Side-chain recognition between a minibinder and an Fe-S oxidoreductase

The target is an Fe-S oxidoreductase from Bryobacterales, or possibly one domain of it. Its binding site consists largely of loops, with short stretches of helix and strand, and mixes nonpolar side chains with acidic ones.

Target sequence: MSCELIQIVDAALAESARKAGGWLACRPGCSECCMGPFPISPLDAQRLREGLADLESQDPERAARVLDRARTSTEADDEPCPALDPDTRTCDLYAARPLTCRTFGPPVRCRSGALAICELCFDGATQEEIEACIVDLDVEKLDPTAATETTVALALRT

Starting binder, 66 residues: QRRRRVLLVAPSPEAIAEALRLARRLRMETVYEDGPIVEVLRRDSPFDLFRLQLYAGNRGIEVRRL

Predicted starting complex, target first:
Amino acid sequence: MSCELIQIVDAALAESARKAGGWLACRPGCSECCMGPFPISPLDAQRLREGLADLESQDPERAARVLDRARTSTEADDEPCPALDPDTRTCDLYAARPLTCRTFGPPVRCRSGALAICELCFDGATQEEIEACIVDLDVEKLDPTAATETTVALALRT
Amino acid sequence: QRRRRVLLVAPSPEAIAEALRLARRLRMETVYEDGPIVEVLRRDSPFDLFRLQLYAGNRGIEVRRL
């Protein structure tokens, strides 16, 4: 069930990311979006815990470091996400990212018709160039558990 | 450290309460509230603005940058 949600989201974003190309500011080592705690759903939390278990089987020392960061987290507003590797500045749980982390980059059209768009992306693009990349996706509607919230640190440190 | 001001404009009285809850969910300090307008201080992360736009837009709440 949660795998199906991920496939739907990833498929919707893949086409947009291809069209957007250089308009997206996102690149390996960019961690500006991984600062401070943010809300995730119970399904996101379950996905993260499964991802940590998978990482433990493949790279137990790396998994232990993720868990340690989650356990020592104070959830301060200037604290990096526990999944962010402080040395490489990449996400240690990338395949298990919460839904909103997956939607970041391309312009996403909300239920009201308004766009959610990264303020670092599409600098200098025309309205037509932005509109060509719009993704119609209601992440909260796709996740039936979205009304309940937790954080990455809380999800990981049990 | 650096915070940025953003206005949330509610389309109805019920949406004011939703705007306040949303600000709290996203760790945004409410600095002003007048009628349909809630002014908040957001964290200086592009992702925080993106999440605000996404959640507010799904509720019909306008996000107005200053």

All structures and binding outcomes here come from computational prediction, not measurement. Each design carries one mutation and is compared with its parent, the best binder up to that point.

The first design is F50→M, in the binder's second helix, where the phenylalanine rests on target T103, F104, V108, A116 and I117. As long as this mutation is included, the binder is predicted to underperform the parent. Methionine reaches target C118 but gives up T103 and V108, suggesting that a flexible chain covers this broad patch less well than a ring.

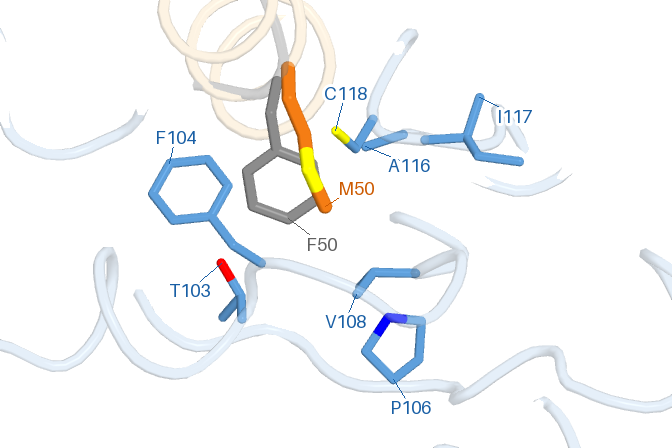
F50→M near target T103, F104, V108 and C118, with the old side chain gray, the new one orange and target residues blue. Only one of the repeated predictions is pictured each time, with dashes for its possible hydrogen bonds; the text follows the consensus of the predictions, so the two can differ.

Further along that helix, G57→A alters a residue whose backbone hydrogen-bonds to target S112. Against the target, the variant performs worse than the parent in the prediction. The methyl group meets target C110, but the backbone-to-backbone bond with S112 is lost, probably because the chains can no longer approach as closely.

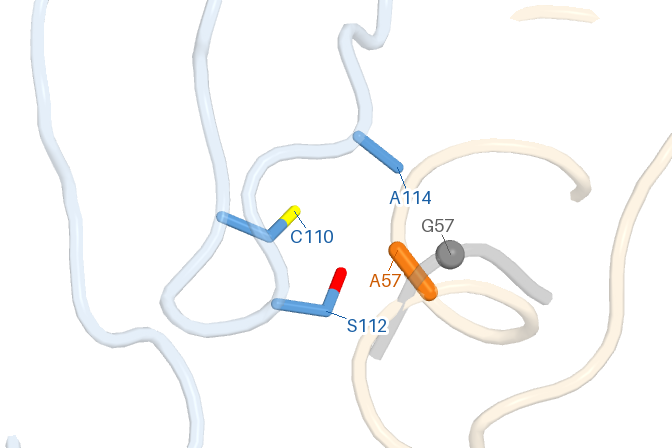
G57→A with target C110, S112 and A114.

In the binder's first helix, R25→L replaces an arginine that lies against target E149 and forms a salt bridge with it. When leucine is introduced, the modelled complex is tighter. It contacts target P39, A147, T148 and E149, and this wider packing plausibly outweighs an ion pair that must compete with water. This design becomes the parent.

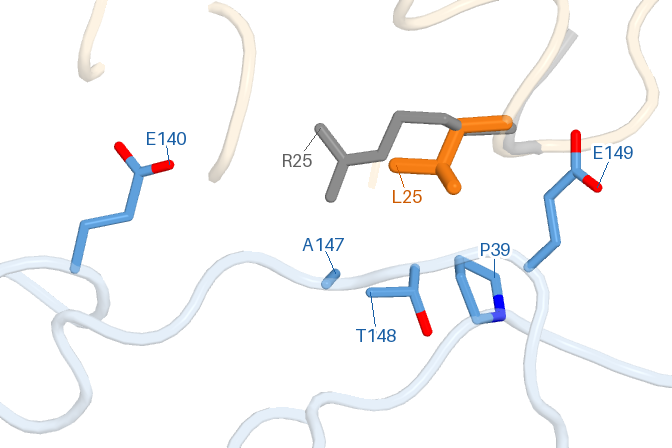
R25→L with target P39, A147, T148 and E149.

Next door, L26→M changes a leucine that sits on target P39. In silico, the variant's affinity is on par with the parent's. Methionine keeps the proline contact and appears to be an adequate substitute, but the parent retains leucine.

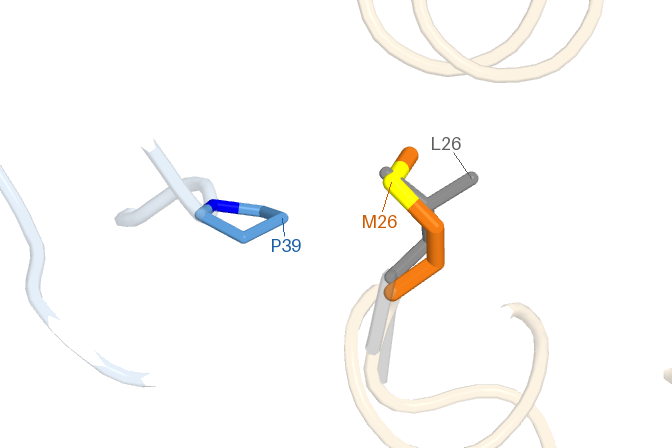
L26→M with target P39.

Q53→N shortens a second-helix side chain that touches target A116 and hydrogen-bonds to the backbone of I117. The mutation leaves the binder's predicted hold looser than the parent's. Asparagine still touches A116 but loses the hydrogen bond, presumably because its amide falls short.

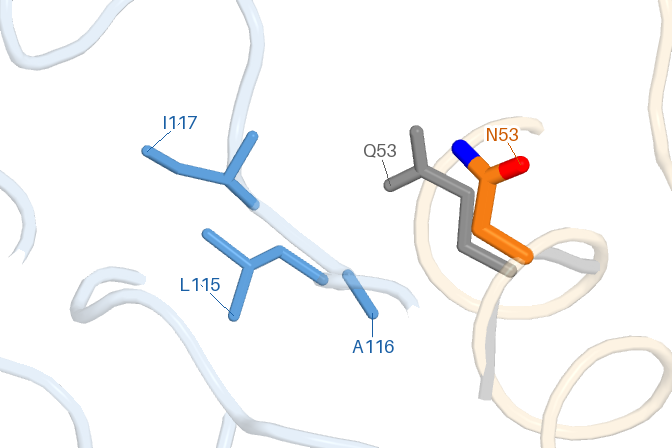
Q53→N with target L115, A116 and I117.

Near the start of the same helix, F47→Y adds a hydroxyl to a ring lodged against target C33, T100, C101 and F104. After this mutation, the computed affinity is lower. Tyrosine keeps C33 and F104 but trades T100 and C101 for E32, as though the extended ring cannot settle in the same place.

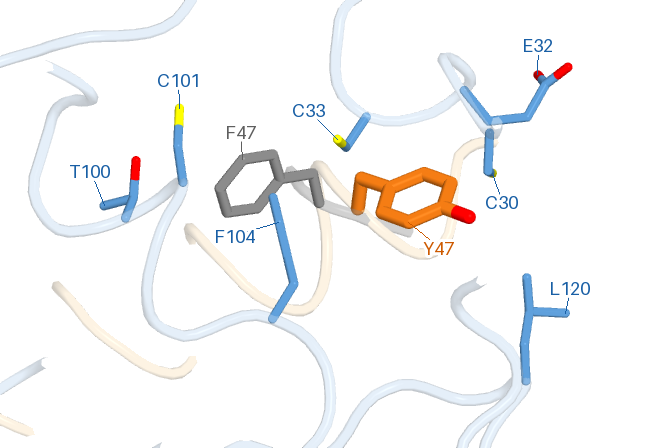
F47→Y with target E32, C33, T100, C101 and F104.

F47→K replaces that same ring, and its packing around target C33 and F104, with a flexible, positively charged chain. With this mutation included, the binder is expected to outbind the parent. Lysine lies along C33, C101 and F104, while binder S45 gains a hydrogen bond to the C33 backbone and binder P46 reaches F104. A slimmer chain may let these neighbors settle closer; the lysine itself shows no salt bridge. This design, which retains L25, becomes the parent.

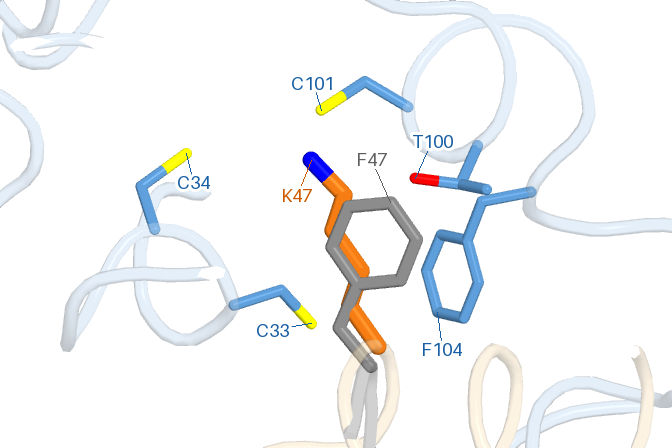
F47→K with target C33, C34, C101 and F104.

L49→V shortens a second-helix leucine that leans on target E119. Against the target, the variant is predicted to perform far worse than the parent. Valine still touches E119, although binder R42 loses its salt bridge there. The local packing does not explain so large a drop, but branching at the beta carbon, which helices accommodate poorly, may contribute.

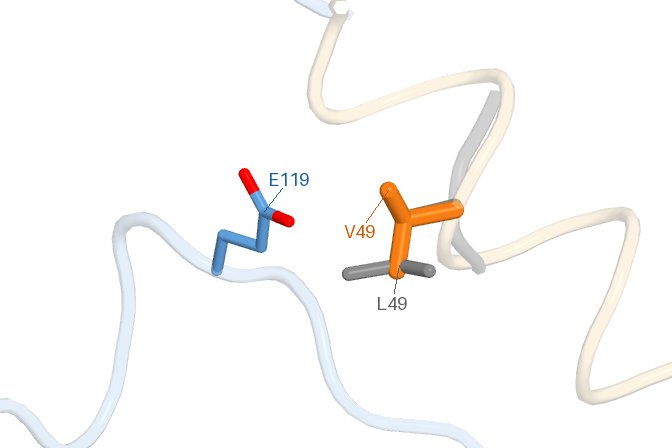
L49→V with target E119.

L54→F enlarges a residue of the same helix that contacts target A116. When the ring is introduced, the modelled complex is much weaker. Phenylalanine leaves A116 for target L99, T100, T103, V108 and V139, while binder S45 and P46 lose their contacts with C33. The added bulk seems to shift the helix, so touching more of the target does not mean fitting it better.

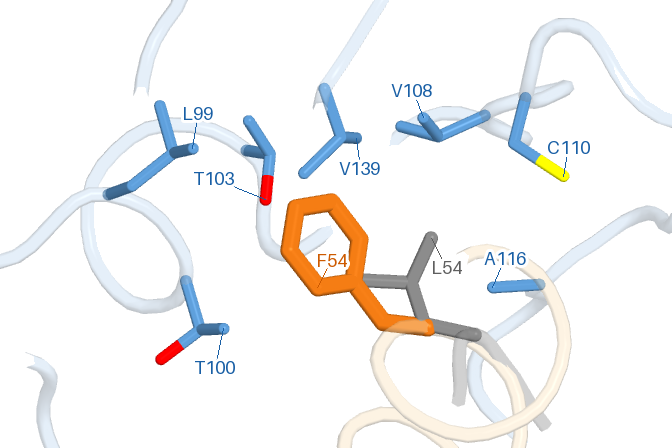
L54→F with target L99, T100, T103, V108, A116 and V139.

G57→V puts a branched side chain on the glycine whose backbone bonds to target S112. In silico, affinity declines steeply relative to the parent. Valine meets target C110 and A114, and the hydrogen bonding to S112 disappears entirely. Together with alanine, this suggests that the larger the side chain, the more it obstructs the backbone's approach.

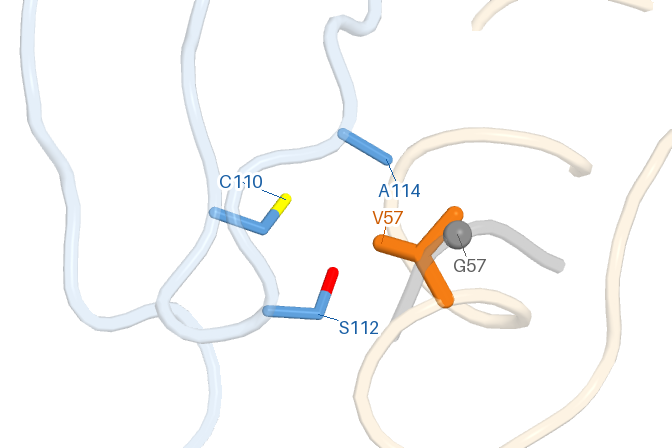
G57→V with target C110, S112 and A114.

In the binder's third strand, R43→L removes an arginine that lies across target G36, P37 and D77, bonding to the P37 backbone and pairing with the D77 carboxylate. The mutation leaves the predicted hold far looser. Leucine touches only target D78. It can supply neither charge nor a side-chain hydrogen bond, which likely accounts for the loss.

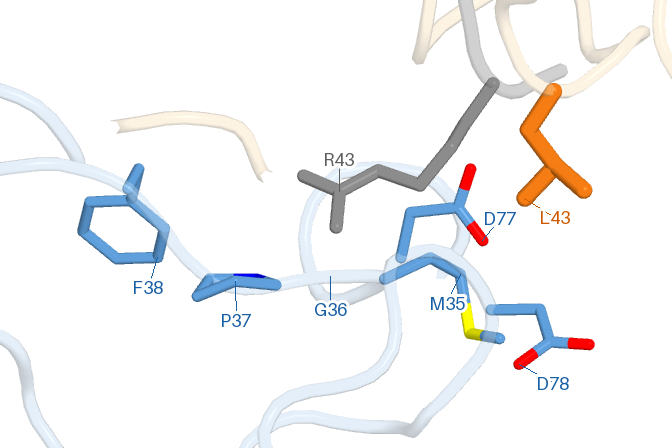
R43→L with target G36, P37, D77 and D78.

L25→V trims the first-helix leucine that now rests on target P39, T148 and E149. After the mutation, the expected affinity is lower. Valine touches the same residues, so its partners offer no explanation; it may pack less fully or suit the helix less well.

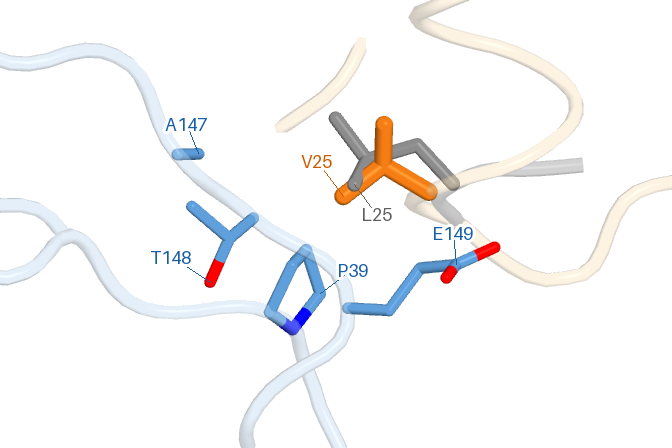
L25→V with target P39, T148 and E149.

R51→T replaces a second-helix arginine that runs along target F38 and T100 and hydrogen-bonds to the latter. As long as threonine is present, the binder is predicted to underperform the parent. It only grazes T100, and is apparently too short to provide either the packing or the bond.

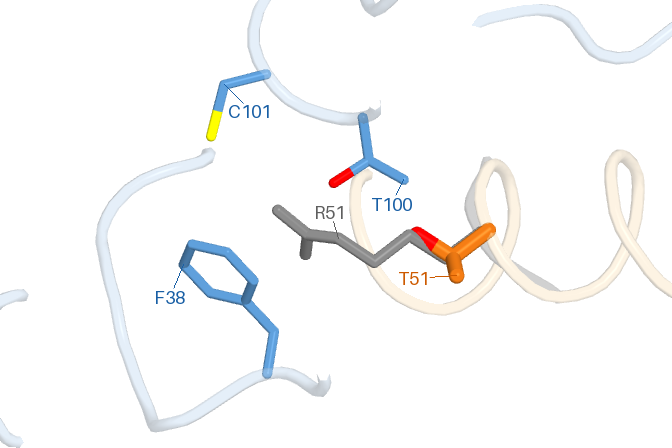
R51→T with target F38, T100 and C101.

At the head of that helix, P46→D changes a proline nestled against target C33, F104, E119 and L120. The variant performs worse than the parent in the model. Aspartate keeps packing only with L120 and brings its negative charge close to E119, so lost nonpolar contact and repulsion probably both count.

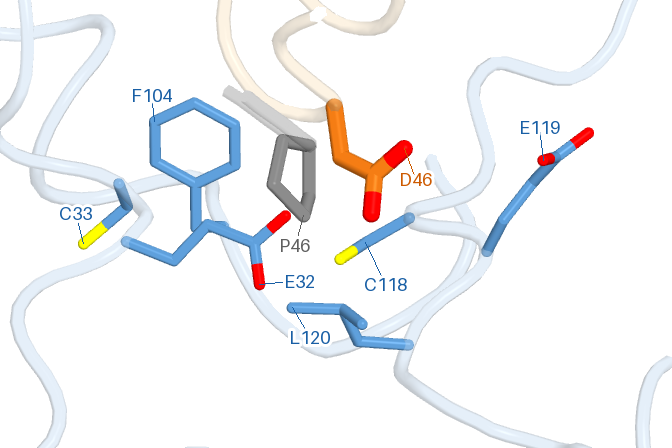
P46→D with target C33, F104, E119 and L120.

At the helix's other end, R59→H replaces an arginine that forms a salt bridge with target E140. When histidine is introduced, the predicted complex is weaker. Shorter and mostly uncharged at neutral pH, it makes no lasting target contact, which points to the ion pair as useful.

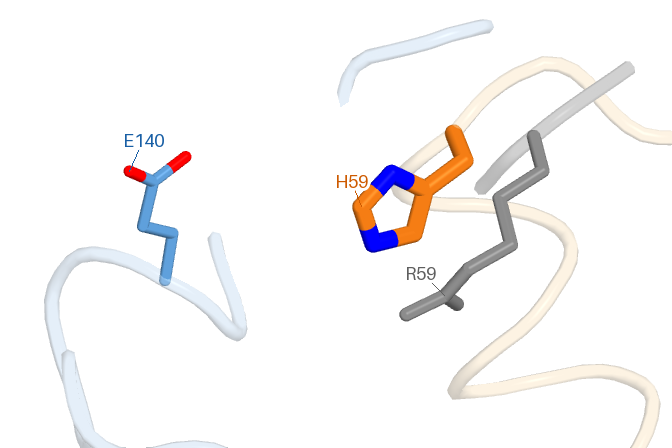
R59→H with target E140.

L26→I moves the branch point of the first-helix leucine that sits on target P39. In silico, affinity falls far below the parent's. Isoleucine scarcely reaches the proline. Since methionine is tolerated, the position seems to need nonpolar reach without branching next to the backbone.

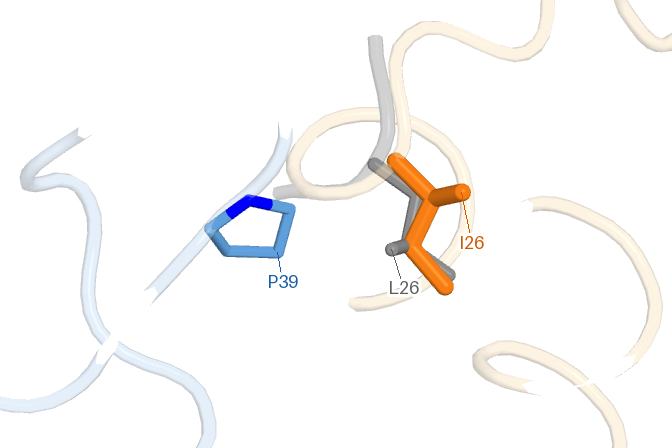
L26→I with target P39.

E29→R reverses a charge in the binder's second strand, where the glutamate has no persistent target contact. The mutation leaves the predicted hold about as it was. Arginine finds no partner either, suggesting that added positive charge does little away from the interface. The parent is kept.

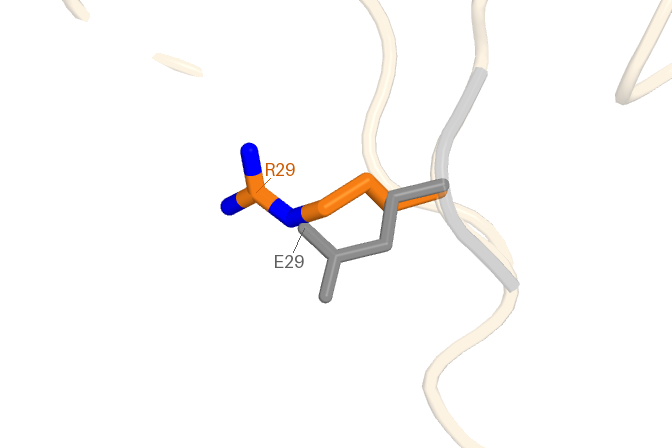
E29→R, with no target residue near enough to be drawn.

In the first strand, R3→S removes an arginine that pairs with target D77. After the mutation, the computed affinity is lower. Serine makes no stable target contact, and binder R27 also loses its salt bridge to target E75, so R3 may help secure this acidic loop.

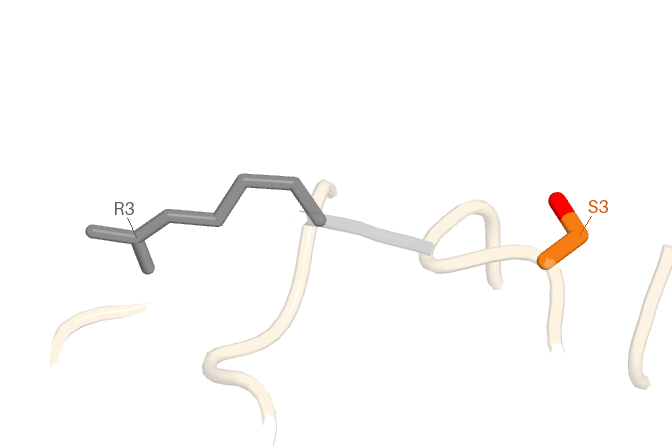
R3→S, with the old binder laid onto the new pose and no target residue near enough to be drawn.

The best design overall carries R25→L and F47→K. It is predicted to bind far better than the starting binder, with a confidently modelled interface.

Final binder: QRRRRVLLVAPSPEAIAEALRLARLLRMETVYEDGPIVEVLRRDSPKDLFRLQLYAGNRGIEVRRL

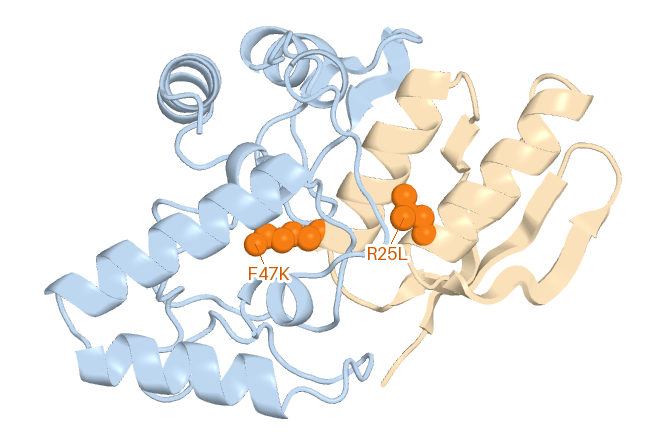
The final complex, with the target pale blue, the binder pale orange and the side chains changed from the start as orange spheres.

The predictions favor a binder whose second helix fits the target closely. They prefer proline at 46 beside target F104 and L120, lysine over an aromatic ring at 47, phenylalanine at 50 across the patch around target V108, and leucine at 49 and 54. Glutamine at 53 and arginine at 51 have the reach to hydrogen-bond to target I117 and T100, while glycine at 57 lets the backbone meet target S112. In the first helix, target P39 is best served by leucine at 25 and leucine or methionine at 26. Arginines at 3 and 43 complement target D77, and arginine at 59 complements target E140.

The same predictions argue against beta-branched residues at 25, 26 and 49, a bulky ring at 54, added side-chain bulk at 57, an acid at 46 beside target E119, and shortening the polar side chains that bridge to the target.